The binder covers a largely helical surface of a bacterial transposase InsH N-terminal domain-containing protein, where leucine, valine and phenylalanine side chains lie among charged and polar ones. The binder itself is a minibinder of 79 residues, folded into three helices. All the structures and binding outcomes described here come from computation, and none has been measured.

The target sequence is: MRGHDAIQSSWFSYVSLEERIPKQHPLRRLRLLVDGVLASMDAVFAERYSHTGRPSIAPEKLLRALLLQVLYTVRSERQLMEQLDYNLLFRWFVGLGIDDAVWERSVFSANRERLLSEALSREFFERVLAIADS

The starting binder sequence is: MLRMRYNSMKKAMIEFAREFPEETRGLRERYKELIKDYEEDLEKNKGDPGEASTLAFKIAAGKGFLDGVEIVEAERAAQ

The first candidate, with Phe20→Leu in a loop and Lys58→Asn in helix 3, is predicted to be a weaker binder than the starting design. Originally, binder Phe20 rests against target Pro26, while Lys58 hydrogen-bonds to target Gln69 and lies against Val70. The shorter replacements may not reach these partners, but the variant cannot be placed reliably on the target, and neither edit can be blamed alone.

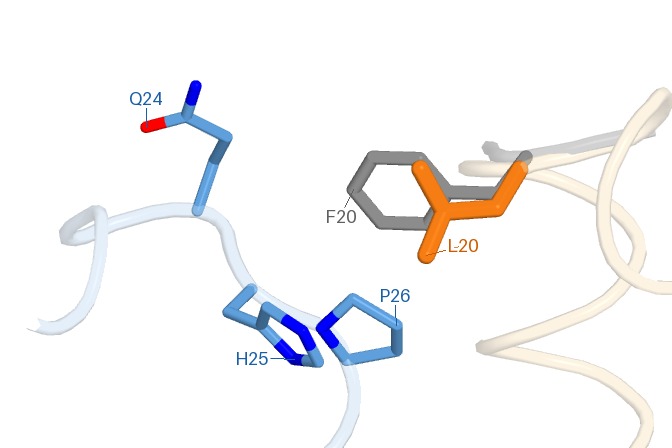
Phe20→Leu near target Gln24, His25 and Pro26, with the variant laid onto the earlier pose, the old side chain gray, the new one orange and target residues blue. These views use one predicted model apiece and draw its polar contacts as dashes; the text counts only contacts that most of the models share.

In the predictions, pairing Ser53→Ala with Phe65→Ala, both in helix 3, appears to compromise binding. Binder Ser53 starts out against target Leu116 and Leu120, and Phe65 against target Val70 and Leu71. The candidate has no dependable pose, so what becomes of these contacts is unknown.

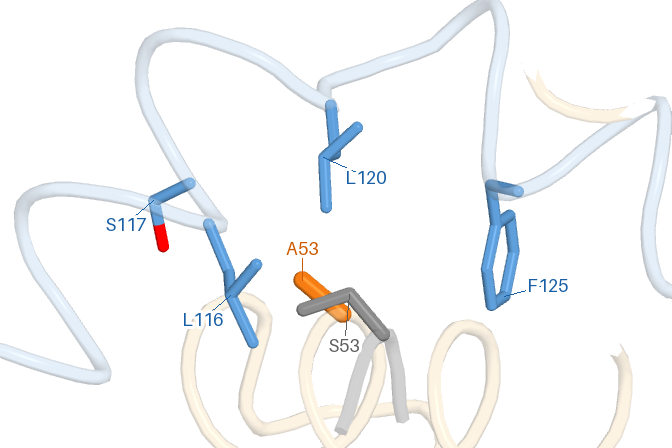
Ser53→Ala beside target Leu116, Ser117, Leu120 and Phe125.

It would seem that Lys58→Val leaves predicted affinity for the target lower. Valine is nonpolar, as target Val70 is, but lacks lysine's reach and cannot make the side-chain hydrogen bond to target Gln69. That loss is a plausible cause, though the variant's placement is too uncertain to confirm it.

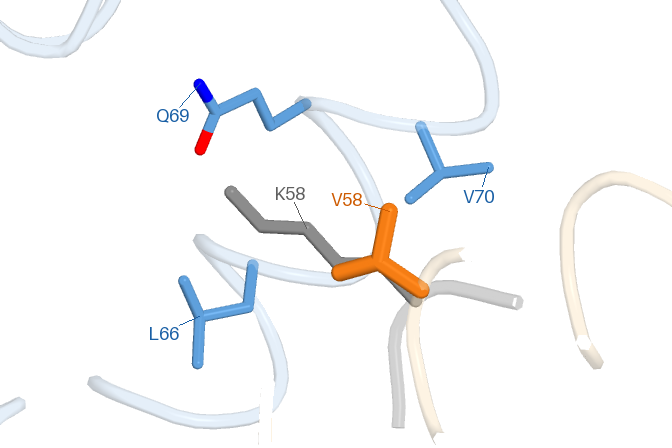
Lys58→Val with target Leu66, Gln69 and Val70.

Consider Arg5→Ile, in helix 1. Relative to the starting design, computed affinity is raised by a wide margin. The arginine has no consistent partner on the target, whereas isoleucine settles against target Met41. A compact hydrophobic side chain probably suits this nonpolar neighbor better than a long, charged one that is costly to bury. The edit is carried forward, making this the best design so far.

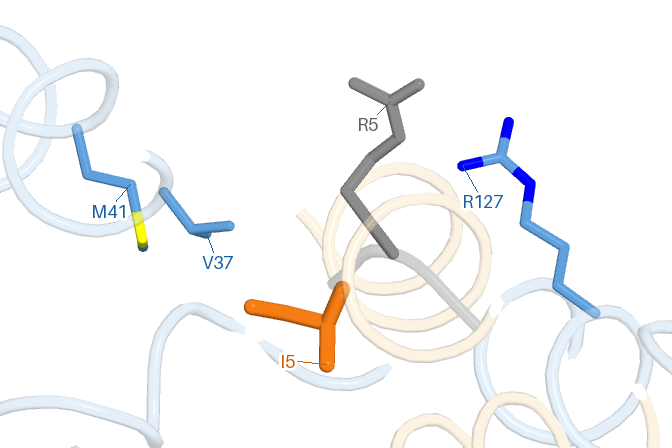
Arg5→Ile with target Val37, Met41 and Arg127.

For Met1→Thr, at the binder's amino terminus, the model expects binding to fall. Methionine lies against target Met41 in the best design so far, while threonine only grazes target Phe124. The shorter, more polar side chain seems to give up useful hydrophobic contact, and methionine stays.

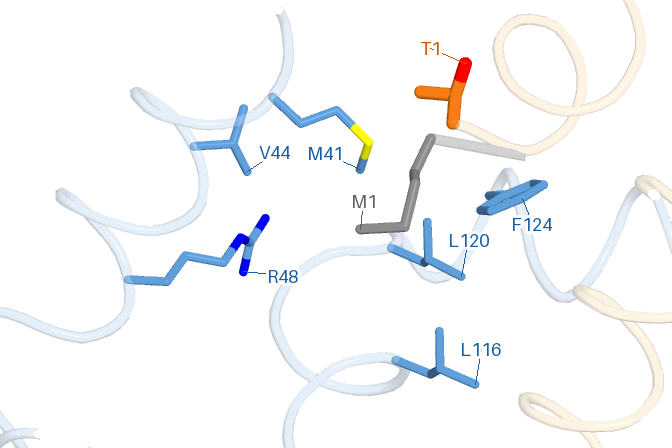
Met1→Thr among target residues including Met41, Val44 and Phe124.

The Thr54→Glu variant, edited in helix 3, is predicted to be a weaker binder than the best design so far. Threonine both hydrogen-bonds to target Arg112 and rests against it. Glutamate keeps the packing and forms a salt bridge there, but binder Glu51 loses its own bridge to the same arginine. The new carboxylate also sits close to target Glu77, so the likely net effect is one salt bridge traded for another, with repulsion added.

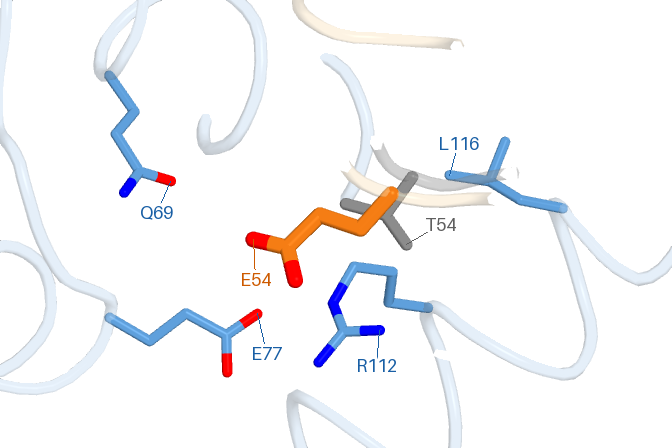
Thr54→Glu with target Gln69, Glu77, Arg112 and Leu116.

As modelled, Met1→Tyr appears to compromise binding severely. In place of methionine's contact with target Met41, tyrosine hydrogen-bonds to target Ser121 and leans on it and Arg122. The binder shifts: its Arg30 gains packing against target Thr73, but its Leu2 and Ser53 lose their packing against target Phe124 and Leu116, respectively. The new hydrogen bond apparently cannot repay the disturbance. Both replacements at this position suggest a preference for a flexible, nonpolar side chain.

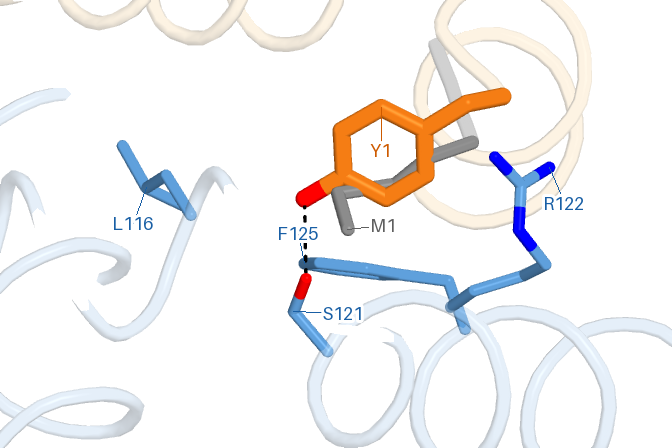
Met1→Tyr near target Leu116, Ser121, Arg122 and Phe125, with the old binder laid onto the new pose.

It would seem that Phe20→Trp, together with Leu34→Ile in helix 2, leaves computed affinity about where it was. Binder Phe20 touches target Pro26 and Arg29 in the best design so far, and tryptophan covers Pro26 and His25. At position 34, isoleucine keeps leucine's contact with target Thr73 but lets go of Val70. Elsewhere, binder Ala12 and Tyr38 gain packing while Leu2, Ser8 and Glu15 lose some. The changes may simply cancel, and neither edit is kept.

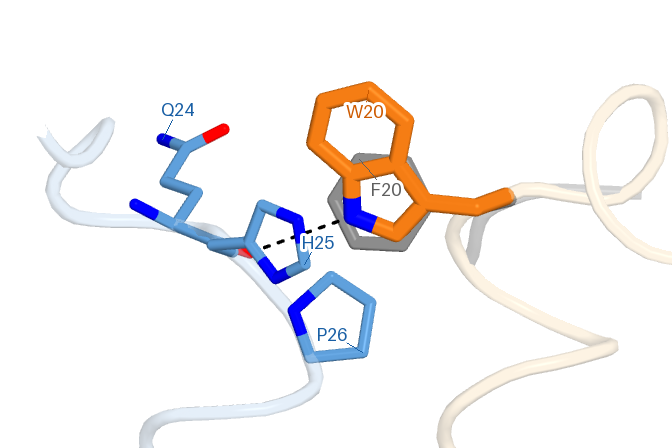
Phe20→Trp beside target Gln24, His25 and Pro26, with the old binder laid onto the new pose.

Consider Glu23→Leu in a loop, with Tyr38→Arg in helix 2. Relative to the best design so far, predicted affinity is neither clearly raised nor lowered. Leucine extends glutamate's contact with target Pro26 to Leu27 and Leu30, while arginine finds no lasting partner where tyrosine just brushed target Val70. The binder also adopts a different pose, so the added hydrophobic contact is hard to judge in isolation. Both edits are left behind.

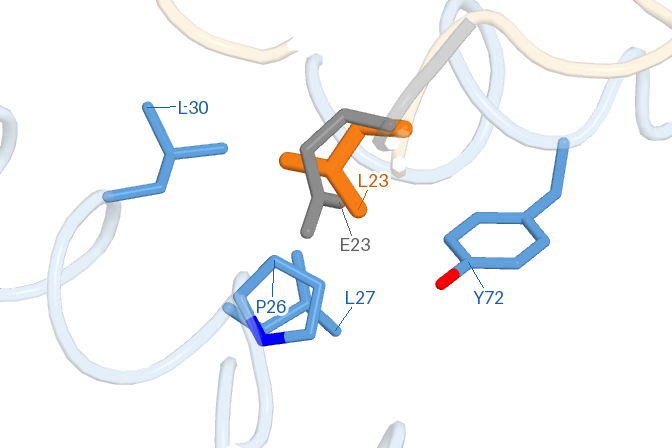
Glu23→Leu with target Pro26, Leu27, Leu30 and Tyr72, the old binder laid onto the new pose.

For Ser53→Ala with Phe65→Leu, the model expects binding to hold. Alanine stays against target Leu116 but lacks the hydrogen bond that serine now makes to that residue's backbone. Leucine meets target Val70 and Leu71, as phenylalanine does. New packing of binder Met1 with target Phe45, Met9 with target Leu71 and Glu19 with target Arg29 may offset the missing bond. The best design so far still carries only Arg5→Ile.

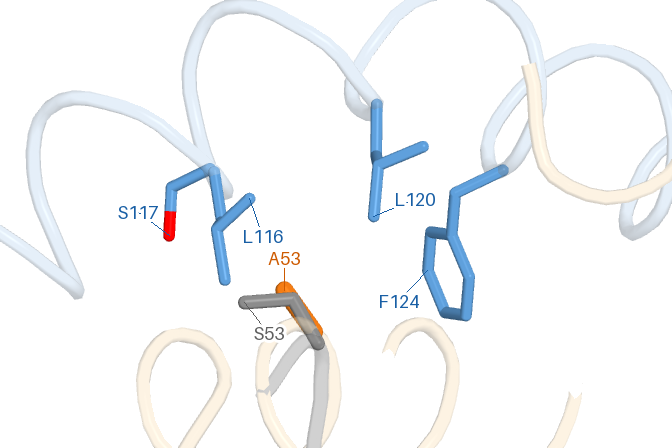
Ser53→Ala with target Leu116, Ser117, Leu120 and Phe124.

The Phe57→His variant, edited in helix 3, is computed to be a far weaker binder than the best design so far. Phenylalanine nestles among target Leu63, Leu66, Leu67 and Leu116, and histidine retains only Leu116. Its smaller, polar ring is probably a poor match for this cluster of leucines, whose side chains offer no hydrogen-bond partners.

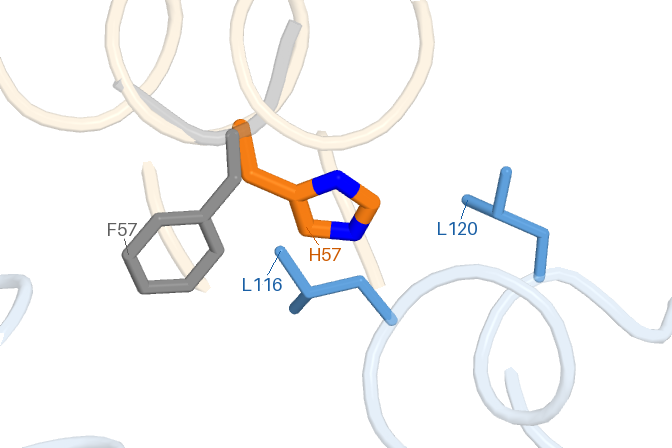
Phe57→His near target Leu116 and Leu120, with the old binder laid onto the new pose.

In the predictions, Phe65→Ala as a single edit appears to boost binding. The ring's packing against target Val70 and Leu71 dwindles to a faint touch on Leu71, so the local contacts do not explain the gain. Farther away, binder Met1 picks up target Val44 and Phe45, and binder Met4 also reaches Val44, although binder Leu2, Ser53 and Phe57 each lose some packing. Less bulk may let helix 1 seat better. The earlier candidate with this alanine also carried Ser53→Ala and lacked Ile5, so the benefit may depend on context. Ala65 joins Ile5 in the best design so far.

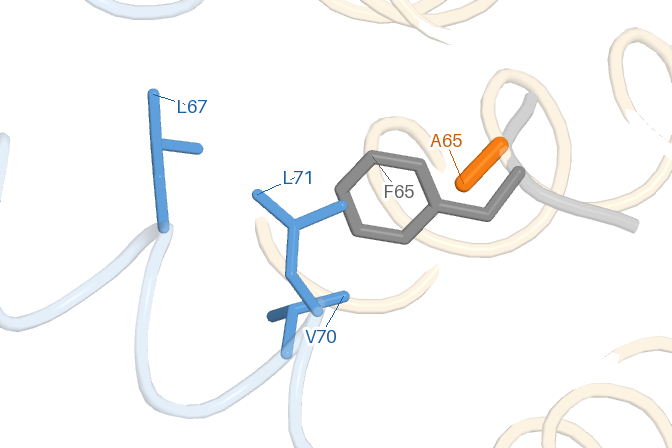
Phe65→Ala with target Leu67, Val70 and Leu71.

It would seem that Ser8→Gly in helix 1, with Gly47→Asp in the loop before helix 3, leaves predicted affinity higher. Serine lies against target Val37 and hydrogen-bonds to Ser40, whereas glycine scarcely reaches Val37. At position 47, where glycine has no regular partner, aspartate just skims target Leu120. Neither change offers an obvious reason for the result. Binder Ile5 gains target Leu67 as binder Ile59 leaves target Val128, which could reflect a closer fit of helix 1. Both edits are carried forward, and the credit cannot be divided between them.

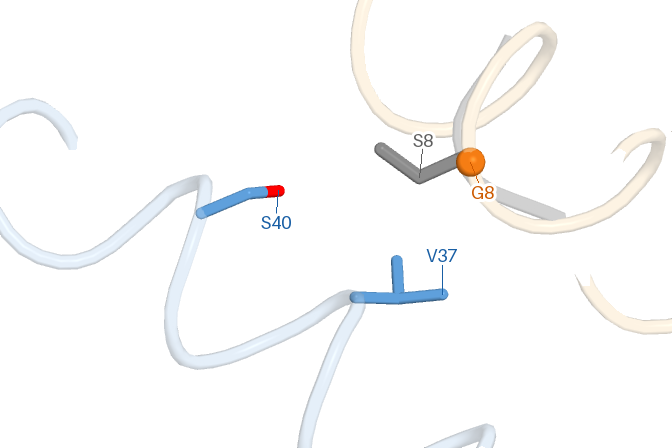
Ser8→Gly beside target Val37 and Ser40.

Consider Glu23→Ser, with Ala60→Ile in helix 3. Relative to the best design so far, modelled affinity is sharply lowered. Serine keeps only a trace of glutamate's contact with target Pro26, and isoleucine, despite its size, loses even alanine's light touch on target Ile131. A salt bridge appears between binder Asp37 and target Arg75, but binder Met1, Leu2 and Met4 lose packing with target Phe45, Val128 and Val44, respectively. Loosening at the amino terminus may account for the drop, though which edit causes it is unresolved.

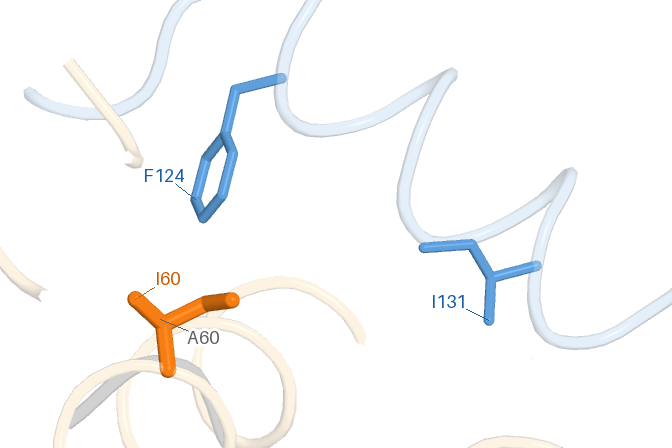
Ala60→Ile near target Phe124 and Ile131.

For Ala12→Phe, in helix 1, the model expects binding to fall. Alanine lightly touches target Leu33 and Val37, while phenylalanine reaches Pro26, Leu27, Leu30 and Leu71, and the binder shifts. Its Met4, Met9 and Ser53 find new packing, but Met1 leaves target Val44 and Phe45, and Met4 leaves target Met41. The large ring seems to win its contacts by displacing the start of the helix.

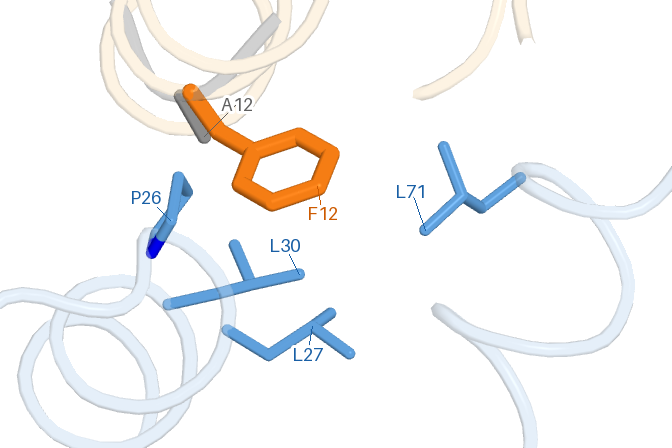
Ala12→Phe among target Pro26, Leu27, Leu30 and Leu71, with the old binder laid onto the new pose.

The Phe16→Leu variant, also edited in helix 1, is predicted to be a much weaker binder than the best design so far. Phenylalanine spans target Pro26, Leu30 and Leu33, and leucine keeps the first two but exchanges Leu33 for Arg29. Binder Phe57 regains target Leu63 and Leu66, yet Met1 again loses target Val44 and Phe45, and Met4 loses target Val44. The broad aromatic ring may help position all of helix 1 in a way that leucine cannot.

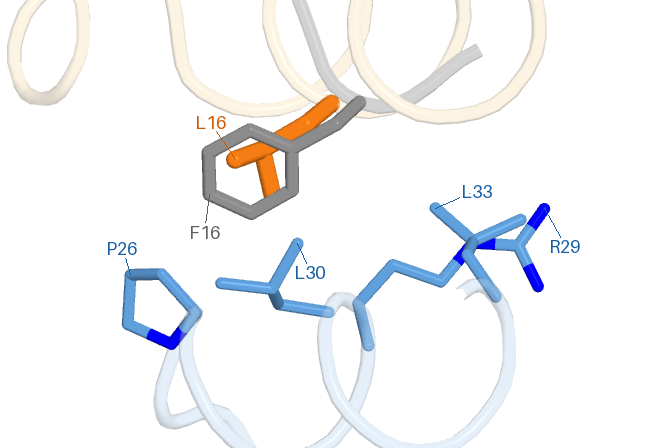
Phe16→Leu with target Pro26, Arg29, Leu30 and Leu33.

The best design overall carries Arg5→Ile, Ser8→Gly, Gly47→Asp and Phe65→Ala. It is predicted to bind far better than the starting design, and its interface is modelled with confidence.

Its sequence is: MLRMIYNGMKKAMIEFAREFPEETRGLRERYKELIKDYEEDLEKNKDDPGEASTLAFKIAAGKGALDGVEIVEAERAAQ

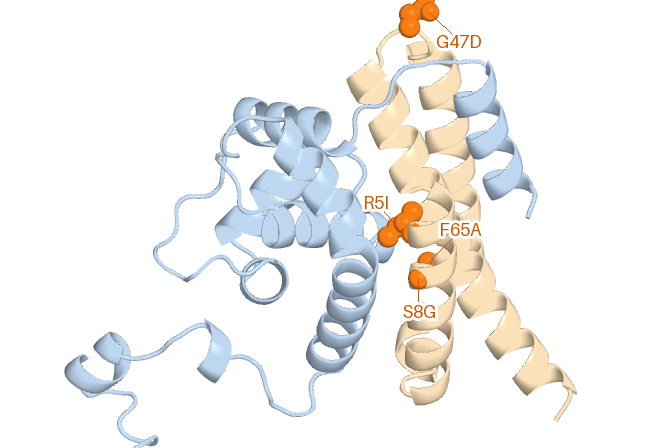
The whole final complex, with the target pale blue, the binder pale orange and the side chains that differ from the start as orange spheres.

Against this target, the predictions favor a continuous hydrophobic face along binder helix 1. That means flexible methionines at positions 1 and 4 near target Met41, Val44 and Phe45, isoleucine at 5 against target Met41 and Leu67, and phenylalanine at 16 across target Pro26, Leu30 and Leu33. On helix 3, they favor phenylalanine at 57, facing target Leu67 and Leu116. Small side chains have a place too: alanine at 12, alanine at 65 in a design with Ile5, and glycine at 8, tested only alongside Asp47. Among the polar contacts, they favor keeping binder Glu51 and Thr54 on target Arg112, and the long Lys58 on target Gln69.

They disfavor arginine at binder position 5, threonine or tyrosine at 1, a polar ring at 57, shorter side chains at 16 or 58, and a negative charge at 54 beside target Glu77. Added bulk deserves caution wherever it moves the binder, because several candidates gain a contact in one place, lose hydrophobic packing near the amino terminus, and are predicted to bind more weakly.